# Side-chain chemistry at a nanobody interface with a DUF1993 protein

This site on the DUF1993 domain-containing protein from Spongiibacter mixes nonpolar phenylalanines, methionines and prolines with aspartates, histidines and loop backbone. A binder must cover the greasy surface without stripping polar groups of their hydrogen-bond partners.

Target sequence: MAISLYDASVGTYLQLITSTLSVLDKARVFCEENGRSVESLLDDALCDDMFPLSFQLRSVVHHSLGCIKGLEKGLFTPPTPETLTFDELYQRIVDAKTTLEAVEPQSVNGLADNPMMFKMTGVELPFTAENFVMSFSLPNFYFHTSMVYALLRKAGVPIGKVDFLGPMKMG

Starting nanobody: DVQLQESGGGLVQAGGSLRLSCAASGSIFRFMVMGWWRQAPGKEREFVARILLKSIIKLADSVKGRFTISIDSAENTLALQMNRLKPEDTAVYYCFAYDDLEYWGQGTQVTVSS

Folding the sequences together gives this model.
């Protein structure tokens, strides 16, 4: 049987959002045990010209819940700059999880062939909803969730690949 | 964070040429989109040229055949070659880039005298 757009998107987003929250919980415990503020992690970046952990966390939401909201509108736009605390970032991911849990499968599956525009200043890139999910949103989502894992692992948080994968759907 | 810095603006007579450059902090190849916008006094900022995915170029109709946009990988800059300049091209020219956020430079003045 072919996978539905809902299963590919919301199903994937919920799996890795759940694991992201778990990894952040472990980061908080690690910081507490080592006399560090969790805020000290937010500016960590892999390279000088890559986004820090704070932006990686925002992007997990932008490329998951933001994608679903974009499908409903037929429109996706870049995020705006903002500065958030660790607790604010954490809560945004919690809220995204709760919102995604309430999404009905047919509300997403019914949009698969609908037009979807990625719009930024001077550029409009047309997609179908399913092409946007599969070729733009999911690759971005995996990139940013992986960056969250990698930056926390580099900082010393005691996490491994199983923590990143979360609840696999074995059968 | 990304910083964009324009240079190469100035005063030129109608029919003349200028070459604008935009330097980016970090690798210029990180950007999905780079481009140029301009704003004349009392007018809204308007599109001039952009490069998408390092190769797909779009120019505003008003500058086609006169302006060329390119990436200089050796200098890590975006360039705008402006030929056969007209007084109507007088504006502040802004560098634009996107790689998950939109970024704007501070602008460089181009003035074309009759």
């Amino acid at each position: 049987m072919a996978i539905s757009l809902y299963d590919a998107s919301v199903g994937t987003y919920l799996q890795l959002i759940t694991s992201t929250l778990s990894v952040l919980d472990k980061a908080r415990v690690f910081c507490e045990e080592n006399g560090r503020s969790v805020e000290s992690l937010l500016d960590d970046a892999l390279c000088d010209d890559m986004f820090p952990l704070s932006f990686q966390l925002r992007s997990v939401v932008h490329h998951s819940l933001g994608c679903i909201k974009g499908l409903e509108k037929g429109l996706f736009t870049p995020p705006t700059p903002e500065t958030l605390t660790f607790d604010e970032l954490y809560q945004r991911i919690v809220d995204a999880k709760t919102t995604l849990e309430a999404v009905e499968p047919q509300s997403v599956n019914g949009l698969a062939d609908n037009p979807m525009m990625f719009k930024m200043t001077g550029v409009e890139l047309p997609f179908t909803a399913e092409n946007f999910v599969m070729s733009f949103s999911l690759p971005n989502f995996y990139f940013h969730t992986s960056m969250v894992y990698a930056l926390l692992r580099k900082a010393g948080v005691p996490i491994g690949k199983v923590d990143f994968l979360g609840p696999m759907k074995m059968g | 964070d990304v910083q964009l810095q324009e240079s190469g603006g100035g005063l030129v007579q109608a029919g003349g040429s200028l070459r604008l450059s935009c330097a980016a902090s970090g690798s210029i190849f990180r950007f999905m989109v780079m481009g140029w916008w301009r704003q004349a006094p009392g007018k809204e900022r308007e599109f001039v040229a952009r490069i998408l995915l390092k190769s797909i170029i779009k120019l505003a109709d008003s500058v086609k055949g006169r302006f060329t946009i390119s990436i200089d990988s050796a200098e890590n800059t975006l360039a705008l070659q402006m030929n056969r300049l007209k007084p109507e091209d007088t504006a502040v020219y802004y560098c634009f880039a996107y790689d998950d956020l939109e970024y704007w430079g501070q602008g460089t003045q181009v003035t074309v005298s009759s």

All structures and binding outcomes here are computed, and none is experimentally tested. Numbering is sequential along each chain and follows no antibody scheme. Every mutation is in the binder, and each variant is built from and compared with the reference, the best design so far.

## 1. Positions 30, 96 and 102

Changing arginine 30 to lysine, phenylalanine 96 to leucine and glutamate 102 to arginine is predicted to reduce affinity. In the reference, Arg30 hydrogen-bonds to the backbone of target Asp49, while Phe96 lies against target Thr121 and Glu102 hydrogen-bonds to it. The variant has no reliable pose. Charge reversal at 102 may disrupt those bonds, but its effect is not isolated.

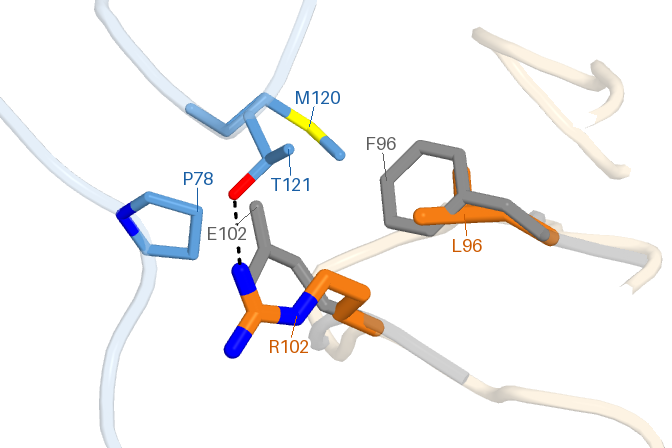
Glutamate 102 to arginine and phenylalanine 96 to leucine near target Thr121, with old side chains gray, new ones orange and target residues blue. Here and below, any dashes link polar atoms that lie close in one sampled model; the text follows the consensus of the predictions, so the two can differ.

## 2. Positions 101 and 103

With leucine 101 to phenylalanine and tyrosine 103 to alanine, variant and reference are predicted to bind about equally. Phe101 keeps leucine's contacts with target Phe51, Phe55 and Pro79 and adds Arg58, Thr80 and Pro81. Ala103 loses tyrosine's contact with target Phe51. Gain and loss may cancel, and the reference stands.

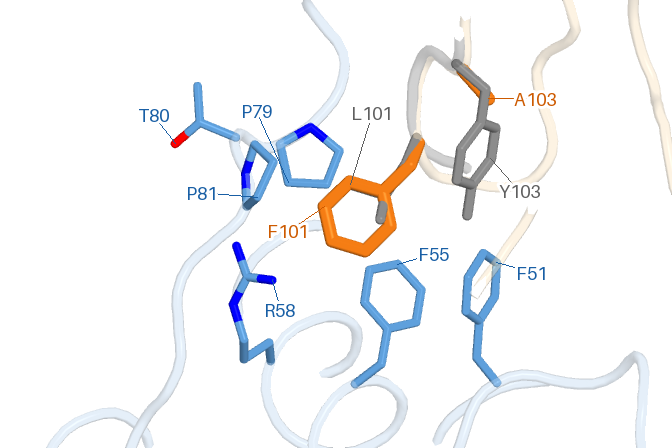
Leucine 101 to phenylalanine and tyrosine 103 to alanine, with target Phe51, Phe55 and Pro79.

## 3. Positions 98 and 100

Tyrosine 98 to glutamate with aspartate 100 to glutamate is computed to be unfavorable. Tyr98 originally rests against target Pro78, Phe118 and Met120, and Asp100 against target Phe51 and Phe55. The variant cannot be placed with confidence, but burying a carboxylate in the tyrosine's nonpolar surroundings is a plausible cost.

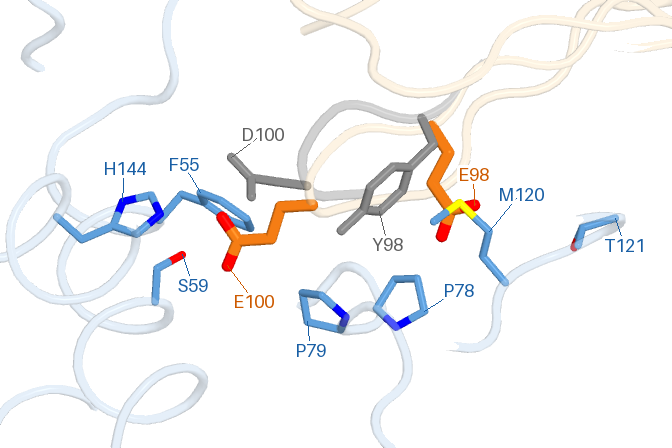
Tyrosine 98 to glutamate and aspartate 100 to glutamate, overlaid on the earlier pose beside target Phe55, Pro78 and Met120.

## 4. Positions 26, 33 and 102

The variant with glycine 26 to threonine, valine 33 to isoleucine and glutamate 102 to alanine is expected to bind less tightly than the reference. Gly26 only grazes target Asp49, while Val33 meets target Met120 and Val123. The new contacts are uncertain, although alanine cannot replace glutamate's side chain as a hydrogen-bond partner for target Thr121.

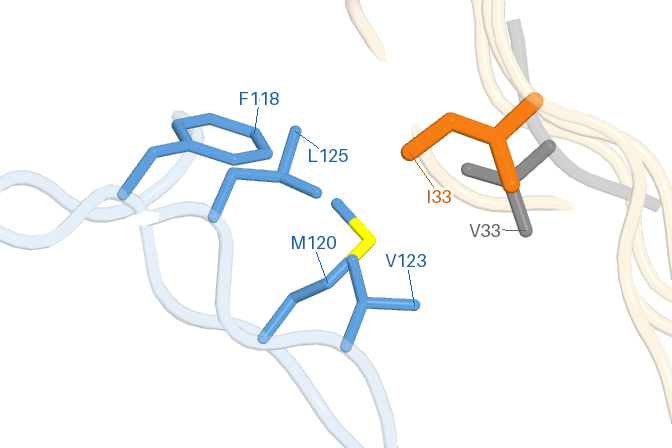
Valine 33 to isoleucine, with target Met120 and Val123.

## 5. Positions 52 and 101

Changing leucine 52 to phenylalanine and leucine 101 to valine lowers predicted affinity. In the reference, Leu52 touches target Leu125, and Leu101 covers target Phe51, Phe55 and Pro79. Both replacements remain nonpolar, which suggests a problem of shape, but no dependable pose shows where.

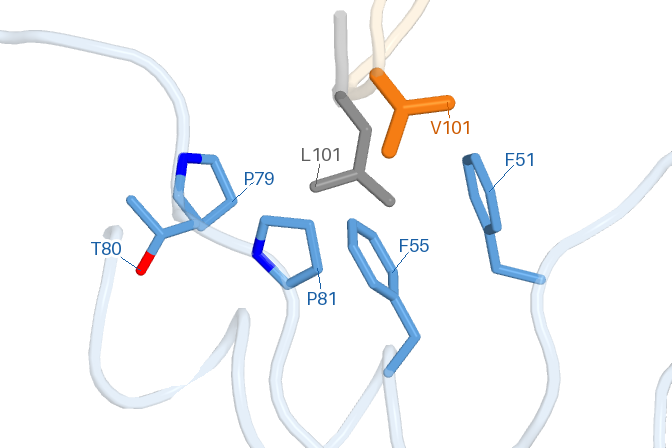
Leucine 101 to valine, with target Phe51, Phe55 and Pro79.

## 6. Positions 98 and 100

With tyrosine 98 to phenylalanine and aspartate 100 to glutamate, the variant is predicted to bind tighter and becomes the reference. Phe98 retains the ring contacts with target Pro78, Phe118 and Met120. Glu100, one methylene longer than aspartate, still meets target Phe51 and Phe55 and now hydrogen-bonds to target His144. Binder Leu52 shifts from target Leu125 to Val123.

Either mutation may contribute. Because variant 3 also carries Glu100, its poorer result points to glutamate at 98.

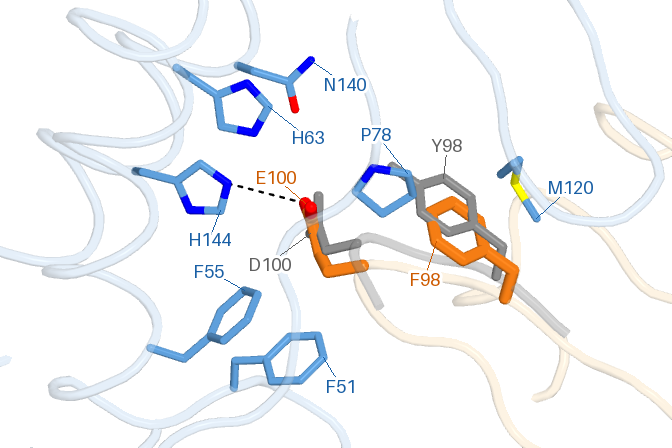
Tyrosine 98 to phenylalanine and aspartate 100 to glutamate, with target Phe55, Pro78, Met120 and His144.

## 7. Positions 27 and 98

Serine 27 to asparagine with phenylalanine 98 to asparagine is modelled as favorable, and both carry forward. Position 27 keeps its backbone hydrogen bond to target Asp49. Asn98 gives up target Pro78 and Phe118, stays against Met120 and gains a hydrogen bond to the Thr121 backbone. A neutral amide may satisfy this loop without the cost of burying a charge.

Nearby, binder Met32 gains target Met120, binder Val33 moves from Met120 to target Gly122, and binder Glu100 trades target Phe51 for Pro78. The benefit may lie partly in this rearrangement.

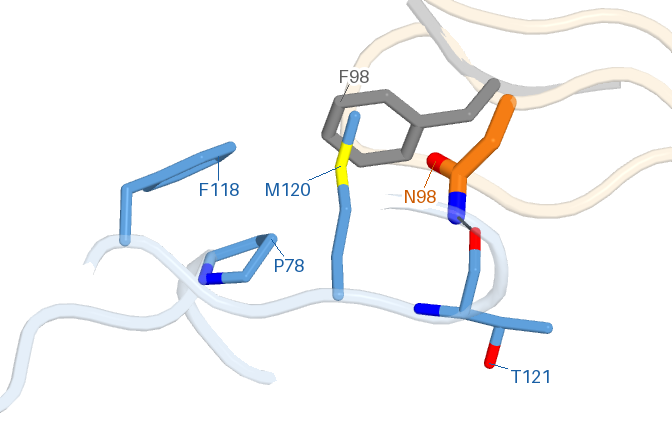
Phenylalanine 98 to asparagine, with target Pro78, Phe118, Met120 and Thr121.

## 8. Positions 26 and 33

The variant with glycine 26 to glutamate and valine 33 to lysine is expected to bind far less tightly than the reference. No trustworthy pose emerges. The old contacts suggest two costs: Glu26 brings a like charge near target Asp49, and Lys33 puts a long, charged chain where valine fits against target Gly122 and Val123.

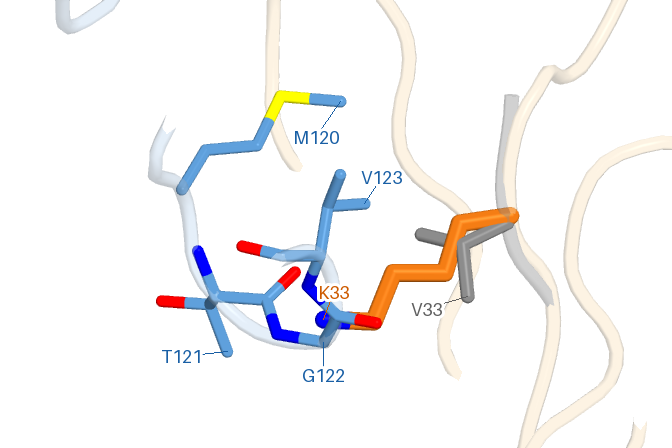
Valine 33 to lysine, overlaid on the earlier pose beside target Gly122 and Val123.

## 9. Positions 96 and 99

Changing phenylalanine 96 to aspartate and aspartate 99 to asparagine is predicted to reduce affinity sharply. Their respective contacts with target Thr121 and Phe51 become marginal, and binder Asn98 loses its bond to the Thr121 backbone. Replacing a ring with a small acid may unsettle the packing around this loop. Binder Glu100 regains target Phe55 and His144, evidently without compensating.

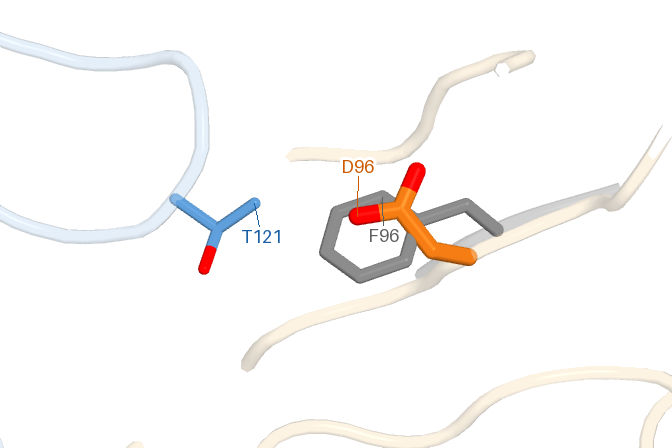
Phenylalanine 96 to aspartate, with target Thr121.

## 10. Positions 102 and 103

With glutamate 102 to isoleucine and tyrosine 103 to threonine, predicted binding is much weaker than the reference's. Ile102 still touches target Thr121 but loses glutamate's hydrogen bond, and Thr103 drops a faint contact with target Phe51. The lost bond seems the likelier cause, since variant 2 tolerates a small residue at 103.

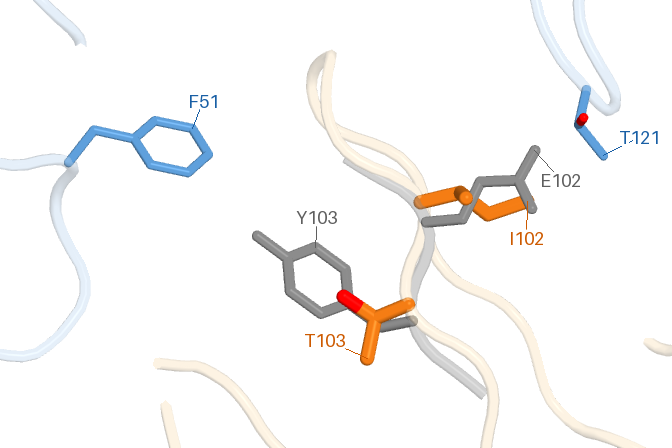
Glutamate 102 to isoleucine and tyrosine 103 to threonine, with target Phe51 and Thr121.

## 11. Positions 98 and 100

Asparagine 98 to tyrosine with glutamate 100 to aspartate is computed to be strongly unfavorable. Tyr98 recovers target Pro78 and Phe118 but forfeits the Thr121 backbone bond, while Asp100 leaves target Pro78 for Phe51 and Phe55. Binder Arg50 also loses its bond to the backbone of target Gly122. Broader packing apparently cannot repay these losses, even though binder Glu102 gains a bond to the Thr121 backbone.

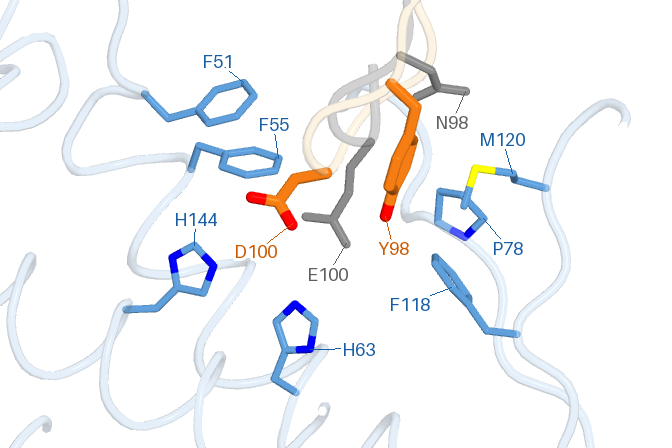
Asparagine 98 to tyrosine and glutamate 100 to aspartate, with target Phe51, Phe55, Pro78 and Phe118.

## 12. Positions 27, 54 and 98

The variant with asparagine 27 to serine, lysine 54 to asparagine and asparagine 98 to tyrosine is expected to bind less tightly than the reference. Ser27 preserves the backbone bond to target Asp49, and neither residue at 54 makes a lasting contact. Suspicion therefore falls on Tyr98, which again exchanges the bond to target Thr121 for ring packing, while binder Val33 slips off target Gly122 and Val123.

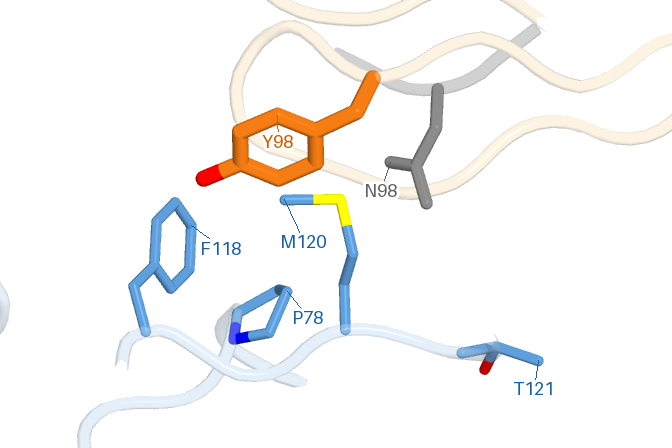
Asparagine 98 to tyrosine, with target Pro78, Phe118, Met120 and Thr121.

## 13. Positions 27, 32 and 98

Changing asparagine 27 to serine, methionine 32 to leucine and asparagine 98 to tyrosine greatly lowers predicted affinity. Tyr98 makes the same exchange as before, and Ser27 now only brushes target Asp49. Leu32 scarcely reaches target Phe118, whereas methionine covers both Phe118 and Met120. The larger loss than in variant 12 suggests that methionine's flexible reach matters, although the two variants also differ at 54.

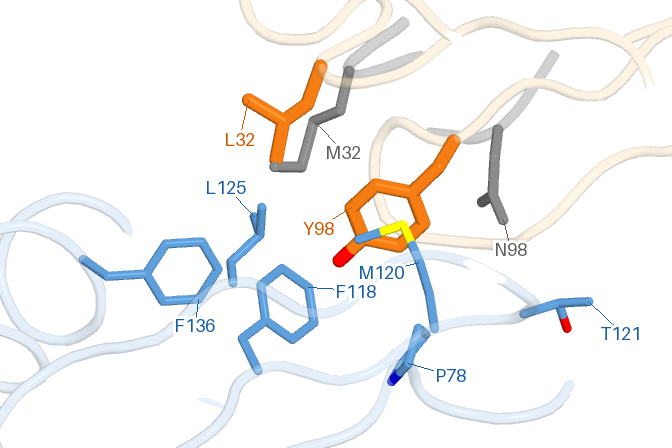
Asparagine 98 to tyrosine and methionine 32 to leucine, with target Pro78, Phe118 and Met120.

## 14. Positions 96, 101 and 103

With phenylalanine 96 to leucine, leucine 101 to valine and tyrosine 103 to phenylalanine, the variant is predicted to bind tighter and becomes the reference. Leu96 maintains contact with target Thr121. Val101 meets target Phe51 and Phe55, where leucine meets Phe51 and Pro81, and Phe103 turns a glancing contact with Phe51 into fuller packing.

Together they may fit the target's aromatic patch better, though no single mutation can be credited. Leu96 and Val101 also occur in the unfavorable variants 1 and 5, so the accompanying residues matter.

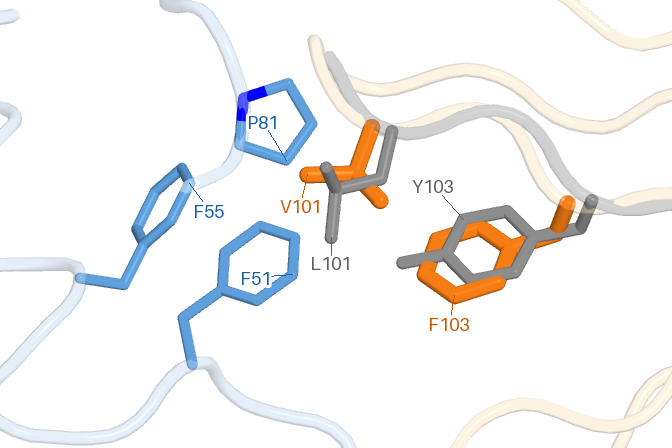
Leucine 101 to valine and tyrosine 103 to phenylalanine, with target Phe51, Phe55 and Pro81.

## 15. Positions 33 and 98

Valine 33 to methionine with asparagine 98 to tyrosine is modelled as unfavorable. Met33 keeps target Val123 but loses Gly122, and Tyr98 again sacrifices the backbone bond to target Thr121. Binder Met32 loses target Met120. Binder Glu100 bonds to target His144, as in variant 9, so that bond alone does not signal an improvement.

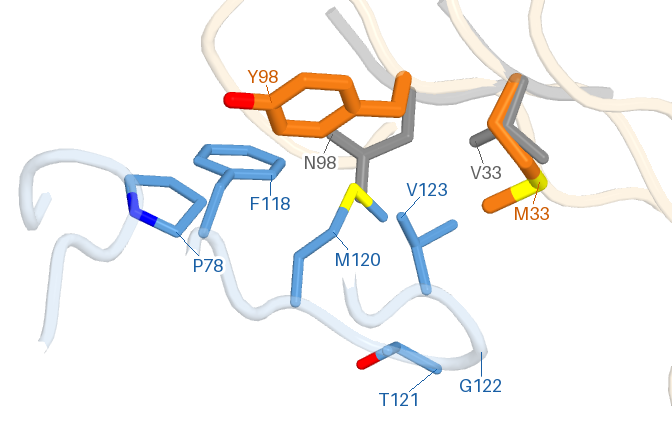
Asparagine 98 to tyrosine and valine 33 to methionine, with target Met120, Thr121, Gly122 and Val123.

## 16. Positions 50, 52 and 101

The variant with arginine 50 to tyrosine, leucine 52 to phenylalanine and valine 101 to isoleucine is expected to bind far less tightly than the reference. In the reference, Arg50 hydrogen-bonds to the backbone of target Gly122, Leu52 touches target Val123, and Val101 meets target Phe51 and Phe55. The new rings might break that bond and crowd the loop, but the variant's pose is too uncertain to tell.

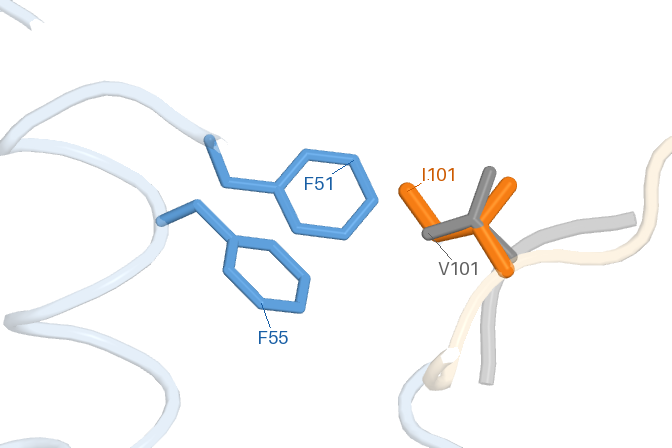
Valine 101 to isoleucine, with target Phe51 and Phe55.

## The resulting design and the target's preferences

Variant 14 is the best overall, with a confidently modelled interface and far better predicted binding than the start. It differs from the start by Asn27, Leu96, Asn98, Glu100, Val101 and Phe103.

Final sequence: DVQLQESGGGLVQAGGSLRLSCAASGNIFRFMVMGWWRQAPGKEREFVARILLKSIIKLADSVKGRFTISIDSAENTLALQMNRLKPEDTAVYYCLANDEVEFWGQGTQVTVSS

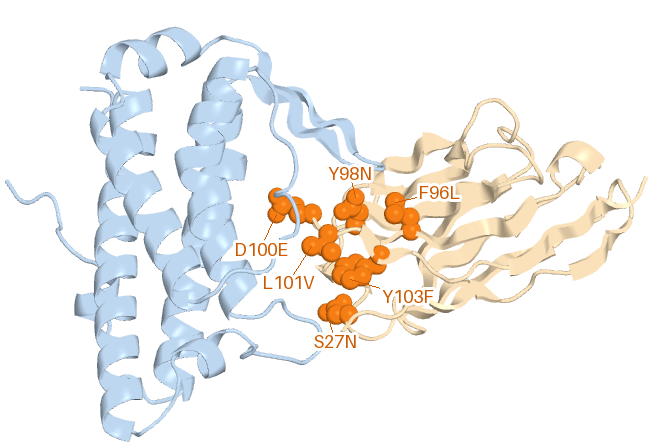
The whole final complex, with the target pale blue, the binder pale orange and side chains that differ from the start as orange spheres.

The predictions favor hydrogen-bond partners for the target's Thr121–Gly122 loop: a small neutral amide at binder position 98, glutamate at 102 and arginine at 50. Around these, they favor nonpolar packing from binder Met32, Val33, Trp37, Leu52 and Leu96 along the target stretch from Phe118 to Val123.

The target's Phe51–Phe55 patch suits hydrophobic partners such as binder Val101 and Phe103. Glutamate at binder position 100 reaches a target histidine, His63 in the final model, and binder Asn27 and Arg30 hold target Asp49 through hydrogen bonds involving backbone.

Because every variant combines mutations, preferences at single positions remain inferences. With that limit, the predictions argue against new charges at binder positions 26, 33, 96 and 98, aromatic rings at 50 and 52, and replacing Met32 or Glu102. Most consistently, they disfavor trading Asn98's bond to the target backbone for the broader packing of tyrosine.